Designing a minibinder for a TusA family sulfurtransferase

The target is a TusA family sulfurtransferase from a Pseudomonadales bacterium, and the binder is a helical miniprotein of 87 residues. All structures and outcomes here are computed rather than measured, so read every effect on binding as a prediction.

Target sequence: MLNTAELDRQVSIRVDASGEHCPMPLLKTKRALNQLASGQSVCVISTDSGSVRDIKAYAKQSGNELLAFFEENLNYIFYLKKA

Starting binder: SNPEADAKARRLLRELLVLGDPDLSEKTLEATISAVMGQIARQPTVLAARRALVRSARSIIKNMNISEEEGRRLLQEAKRIAPMIGQ

Backbone model:
């Protein structure tokens, strides 16, 4: 879909949750999205494998769009857009 | 699974989250508690499940605005509940 450079250009908030365990990556993602207006996006970085399930489920349940997900060397990177 | 342990873990997590951020909505509290309980339930071993409860409690205490006194008390409670998981 969108490439990384285009995604990064759109990001309003960056959340670095590296080294944090459940539920902190999820909570920080929710807090960031709550600060955004509709159409703005967040980039979230997590190193907790459980956060993949948590954040994907949150996007589906909340109506916020998961724009992209990347997995690189145990880093889990999410781009979400505020509905 | 042990329903008593699950109930105690959920009450512990609720107390931690409310202390750390009193303005969390009920919807966010329930979703967050469910995420933690789900991650505990998906651990490959009972020992890993017990460790996951304590690890989540410690993570909340470290990252949210919880006093040292309350953090110590609630971490001890997590350590007391953890052995009940898988009983």
């Amino acid at each position: 879909m969108l490439n990384t450079a285009e995604l990064d250009r759109q990001v309003s908030i960056r959340v670095d949750a590296s080294g944090e365990h459940c539920p902190m990556p999820l909570l920080k993602t929710k807090r960031a999205l709550n600060q955004l207006a509709s159409g703005q996006s967040v980039c979230v970085i997590s190193t907790d494998s459980g956060s993949v399930r948590d954040i994907k489920a949150y996007a589906k349940q909340s109506g916020n769009e998961l724009l992209a997900f990347f997995e690189e060397n145990l880093n889990y990177i999410f781009y979400l857009k505020k509905a | 699974s042990n329903p008593e342990a699950d109930a105690k873990a959920r009450r512990l997590l609720r107390e931690l989250l409310v202390l750390g951020d009193p303005d969390l909505s009920e919807k966010t509290l329930e979703a967050t508690i469910s995420a933690v309980m789900g991650q505990i339930a998906r651990q490959p071993t009972v020992l890993a499940a017990r460790r996951a409860l304590v690890r989540s409690a410690r993570s909340i205490i470290k990252n949210m605005n919880i006093s040292e006194e309350e953090g110590r008390r609630l971490l001890q409670e997590a350590k007391r509940i953890a052995p009940m998981i898988g009983q």

The site includes the target's loop from E20 to P23, the helix that follows it, and a second helical stretch from G50 to Q61. The binder faces it mainly with helices 2 and 3. Substitutions always refer to the binder, and each variant is made from and compared with the current lead, the best design so far.

What does D21E do to a binder loop residue that forms a salt bridge with target R31? The prediction is neutral, and the starting design stays the lead. Glutamate keeps the bridge, so either acid seems able to reach the arginine.

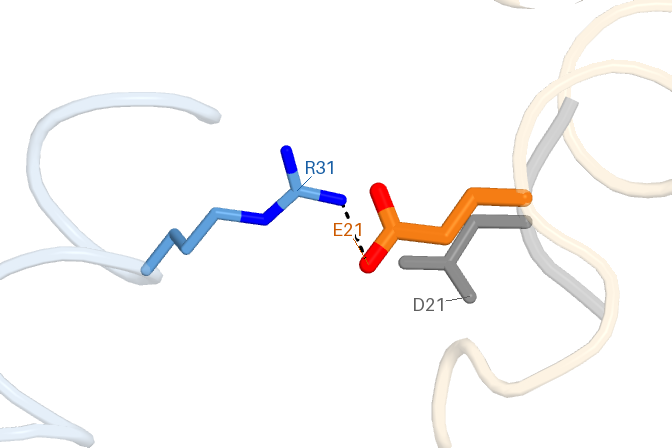
D21E beside target R31, with the old side chain gray, the new one orange and target residues blue. Only one of the repeated predictions is pictured each time, with dashes for its possible hydrogen bonds; the text follows the consensus of the predictions, so the two can differ.

How does K27A fare in helix 2, where the lysine has no steady contact with the target? It scores level with the current lead and is set aside. Alanine only brushes target K30, so little appears to be gained or lost.

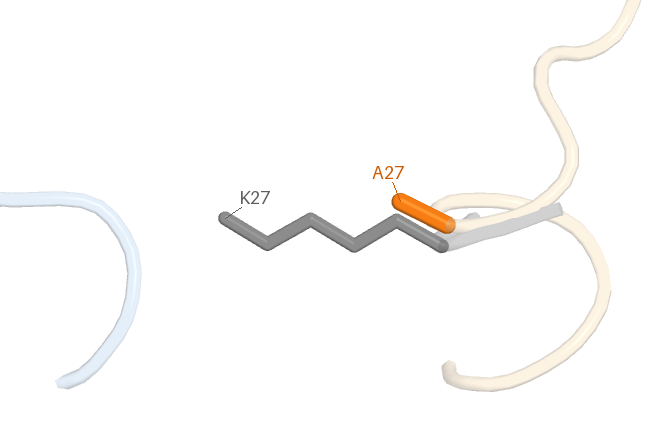
K27A, with no target residue near enough to be drawn.

What if D21P replaces the aspartate paired with target R31? This variant ranks lower. Proline merely grazes R31, and binder S59 no longer rests against target H21. Losing the charge, stiffening the loop, or both may be responsible.

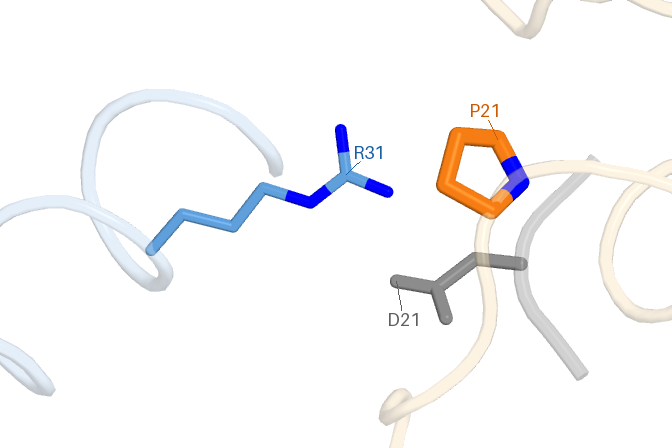
D21P with target R31.

What follows from S59D in helix 3, where serine lies against target H21 and hydrogen-bonds to its backbone? The substitution is predicted to be deleterious. Aspartate meets target M24 instead, binder M64 leaves target M24 and L27, and binder L17 and A35 pick up target L27 and D54, respectively. A larger side chain probably cannot reproduce serine's close backbone contact.

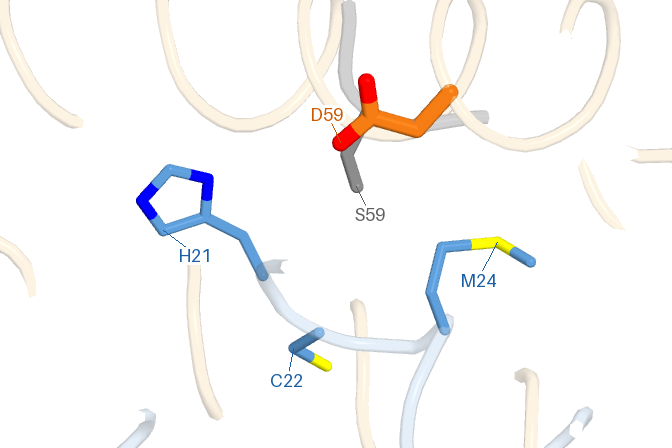
S59D with target H21, C22 and M24.

How does the interface respond to V36L, at a helix 2 valine that sits against target C22 and P23? The variant scores far below the current lead, and the model cannot place it reliably. Leucine branches farther from the backbone than valine, a shape that may fit poorly against this loop.

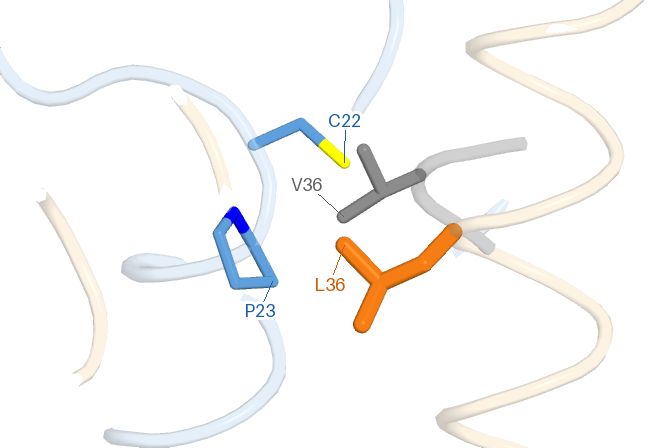
V36L with target C22 and P23.

What happens when S59I puts a nonpolar residue in place of the serine bonded to target H21? It comes out far behind in the prediction. Isoleucine touches target M24, and binder L24 and A35 gain contacts, but binder V36, R55 and S56 lose theirs with target H21 or C22. The added bulk seems to push the binder off the loop.

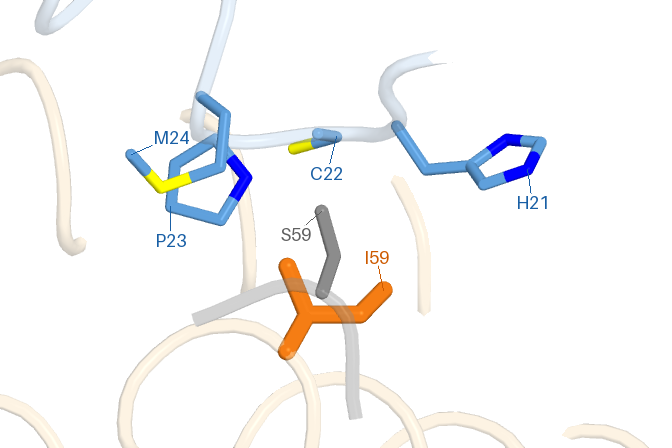
S59I with target H21, C22, P23 and M24.

And S59Y, with an aromatic ring replacing that same serine at target H21? It ranks far lower, with no dependable binding arrangement. Acidic, aliphatic and aromatic replacements all lose ground, which suggests that position 59 has room only for something small.

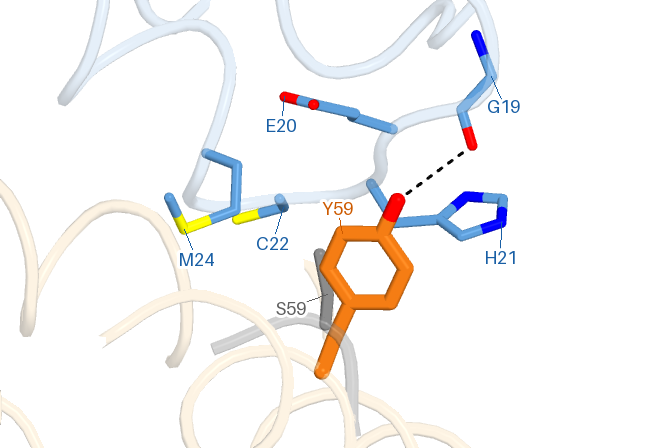
S59Y with target G19, E20, H21, C22 and M24.

What is the effect of M64N, in a binder loop where methionine lies across target M24 and L27? The variant scores below the current lead. Asparagine hydrogen-bonds to target R31, and binder N63 reaches target K28, but these gains apparently do not offset placing a polar group beside a nonpolar patch.

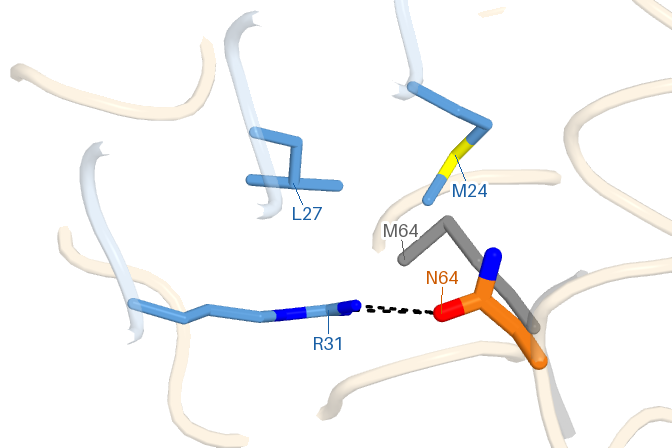
M64N with target M24, L27 and R31.

How does M64L compare, exchanging the methionine on target M24 and L27 for another nonpolar residue? It is predicted to be beneficial and becomes the current lead. Leucine itself makes no steady target contact, but binder I60 now meets target M24 and binder N63 hydrogen-bonds to target E20. The benefit may therefore come indirectly, through its neighbors.

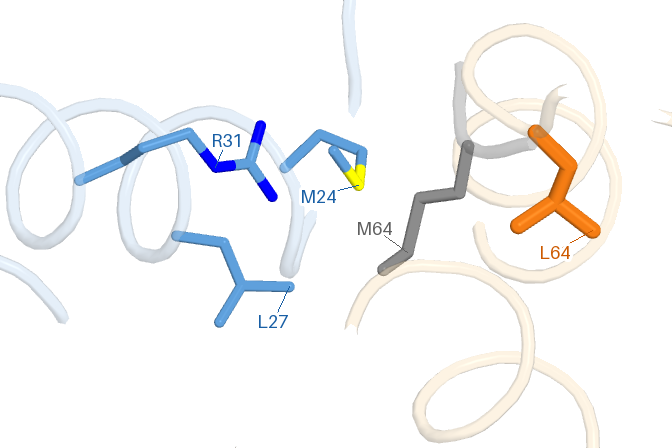
M64L with target M24, L27 and R31.

What does A31F do in helix 2, where alanine has no lasting contact with the target? The variant ranks higher and is carried forward. The ring settles among target L26, A57, Y58 and Q61, while binder K27 also reaches Q61. Phenylalanine likely covers a largely nonpolar surface between the target's helices that alanine is too short to reach.

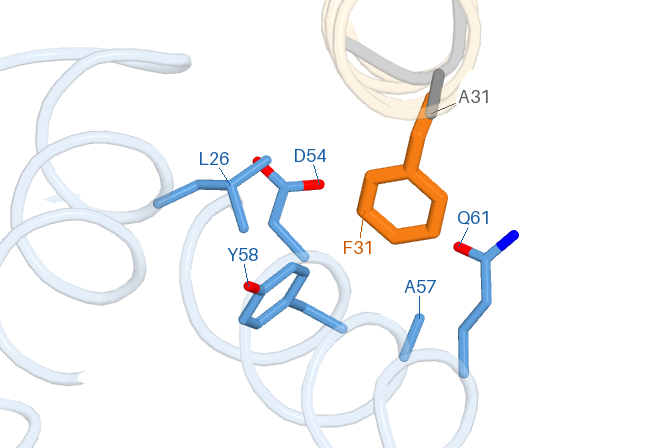
A31F with target L26, D54, A57, Y58 and Q61.

What comes of L17K/F31Y/V36A/R55E? In the current lead, L17 grazes target P23 and L27, F31 occupies the patch around target Y58, V36 touches target C22 and P23, and R55 lies against target H21. The combination scores far below the lead and has no reliable placement. It makes nonpolar positions smaller or more polar and reverses a charge, but no single substitution can be blamed.

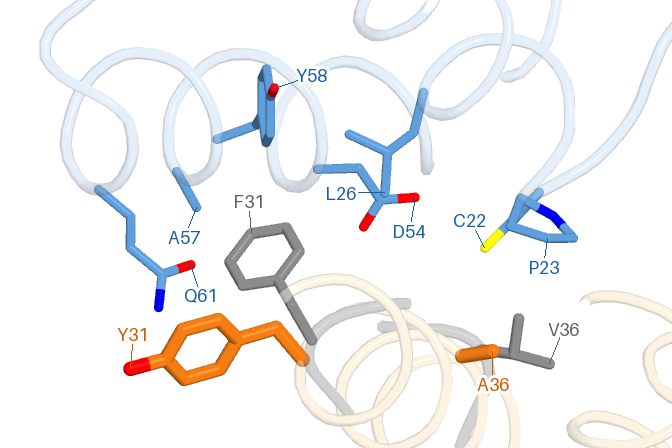
F31Y and V36A, laid onto the earlier design's pose, with target C22, P23, L26, D54, A57, Y58 and Q61.

What about F31W/A35S/Q39M/S56P? Beforehand, F31 sits in its patch, A35 lightly touches target C22, L26 and D54, Q39 rests on C22, and S56 hydrogen-bonds to the C22 backbone. This set comes out far behind in the prediction. Tryptophan keeps the ring's partners, S35 bonds to target D54, and binder D21 regains its bridge to target R31. However, M39 and P56 only skim C22, and binder K27, I60 and N63 lose contacts. Proline removes the hydrogen bond and may distort helix 3, though its effect is not isolated.

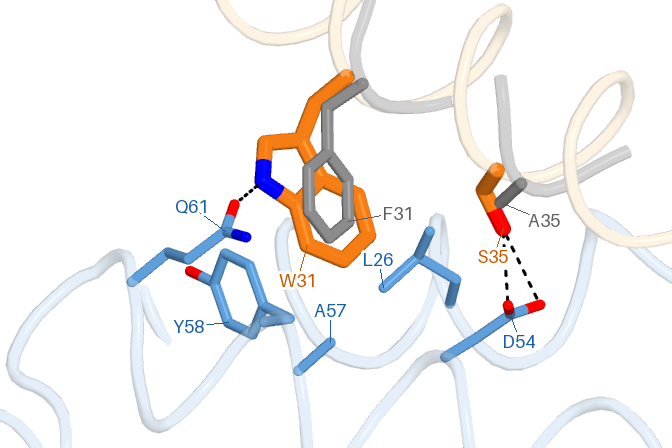
F31W and A35S with target L26, D54, A57, Y58 and Q61.

How does L17Y fare in helix 1, where leucine only brushes target P23 and L27? It is predicted to be strongly deleterious. Tyrosine makes fuller contact with both residues, so the contacts do not explain the loss. The ring might disturb the binder's own helical packing.

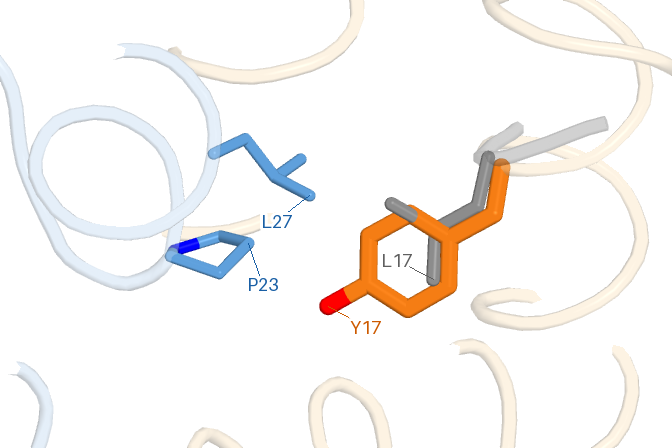
L17Y with target P23 and L27.

What does R55Q change in helix 3, where arginine leans on target H21? The variant ranks about even with the current lead and is not kept. Glutamine holds the same contact, suggesting that it does not require a positive charge.

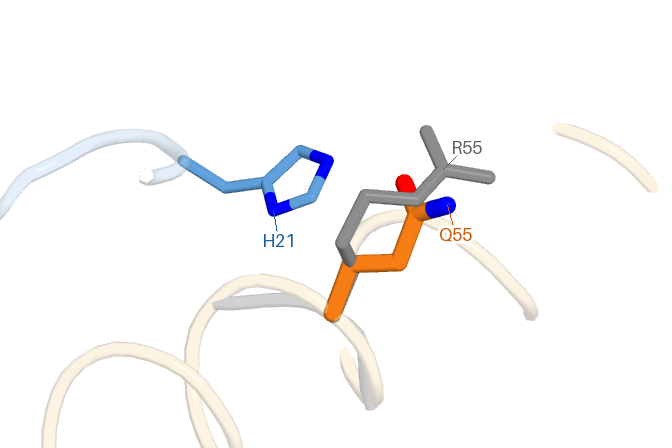
R55Q with target H21.

What happens with T32W, at a helix 2 threonine set against target P23 and L27? The variant scores far below the current lead, and its position on the target is uncertain. Tryptophan is probably too large for this central spot.

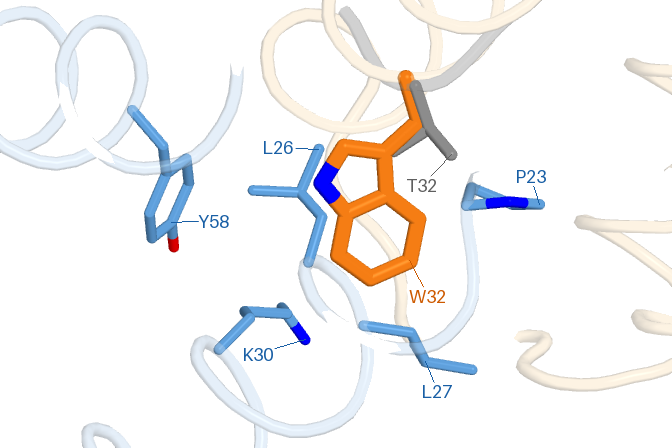
T32W with target P23, L26, L27, K30 and Y58.

And R55K, which swaps the arginine on target H21 for another basic residue? It is predicted to be neutral, and the lead stays. Lysine also lies against H21, so several long polar side chains seem to serve here.

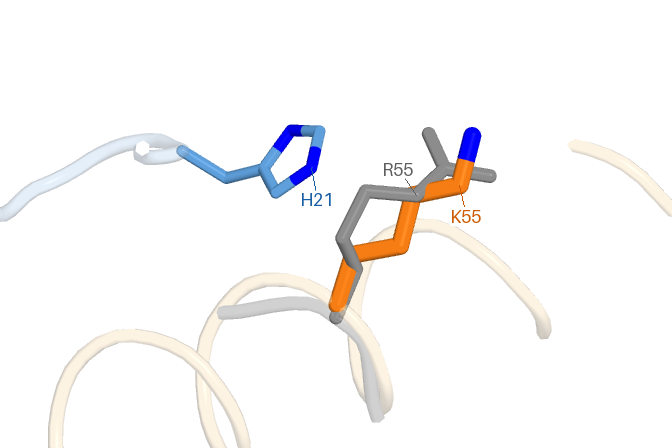
R55K with target H21.

What results from E15K/T28D/V36I/L64M? In the current lead, E15 and L64 have no steady target contact, T28 touches target K30, and V36 sits against target C22 and P23. The variant comes out ahead in the prediction and takes the lead. D28 adds a salt bridge to target K30 and a hydrogen bond to target Y58. I36 keeps valine's partners, M64 returns to target M24 and L27, and K15 stays clear of the target. Binder A35 gains target D54 and binder Q39 bonds to the target G50 backbone, while binder I60 leaves target M24 and binder N63 loses its hydrogen bonds to target E20 and K28. The aspartate's pairing is a plausible contributor, and isoleucine may fit because it branches like valine, but the credit cannot be divided.

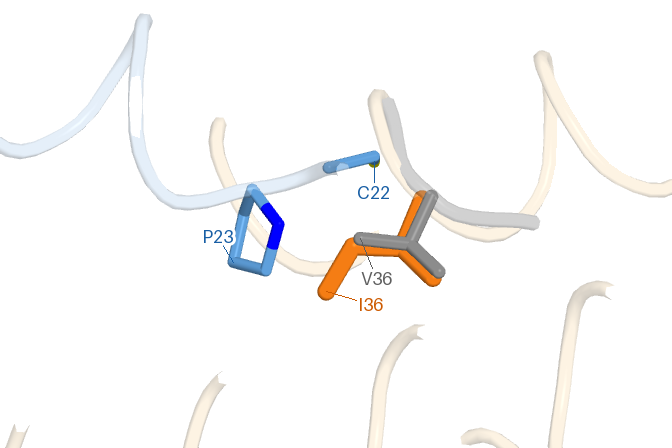
V36I with target C22 and P23.

This last variant is the best overall, ranking far higher than the start with a confidently predicted interface. Because position 64 has returned to methionine, its net substitutions are E15K/T28D/A31F/V36I.

Final binder: SNPEADAKARRLLRKLLVLGDPDLSEKDLEFTISAIMGQIARQPTVLAARRALVRSARSIIKNMNISEEEGRRLLQEAKRIAPMIGQ

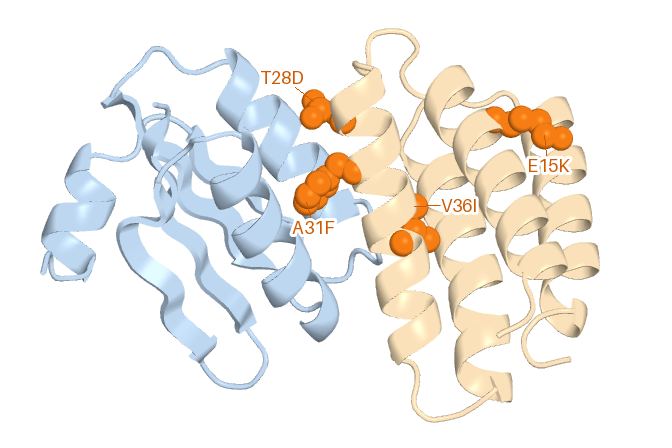
The final complex, with the target pale blue, the binder pale orange and side chains that differ from the start as orange spheres.

For this target, the predictions favor a close fit around its H21 to P23 loop. On the binder, that means serines at 56 and 59 to bond with the loop's backbone, a compact threonine at 32, and valine or isoleucine at 36. They also favor phenylalanine at 31 against target L26, A57, Y58 and Q61, and methionine or leucine at 64. Aspartate at 28, facing target K30 and Y58, and glutamine at 39, near target G50 and D54, supply polar contacts, though neither is tested alone. Position 55 accepts arginine, lysine or glutamine. The predictions argue against larger residues at 59, tryptophan at 32, leucine at 36, tyrosine at 17, proline at 21 and asparagine at 64.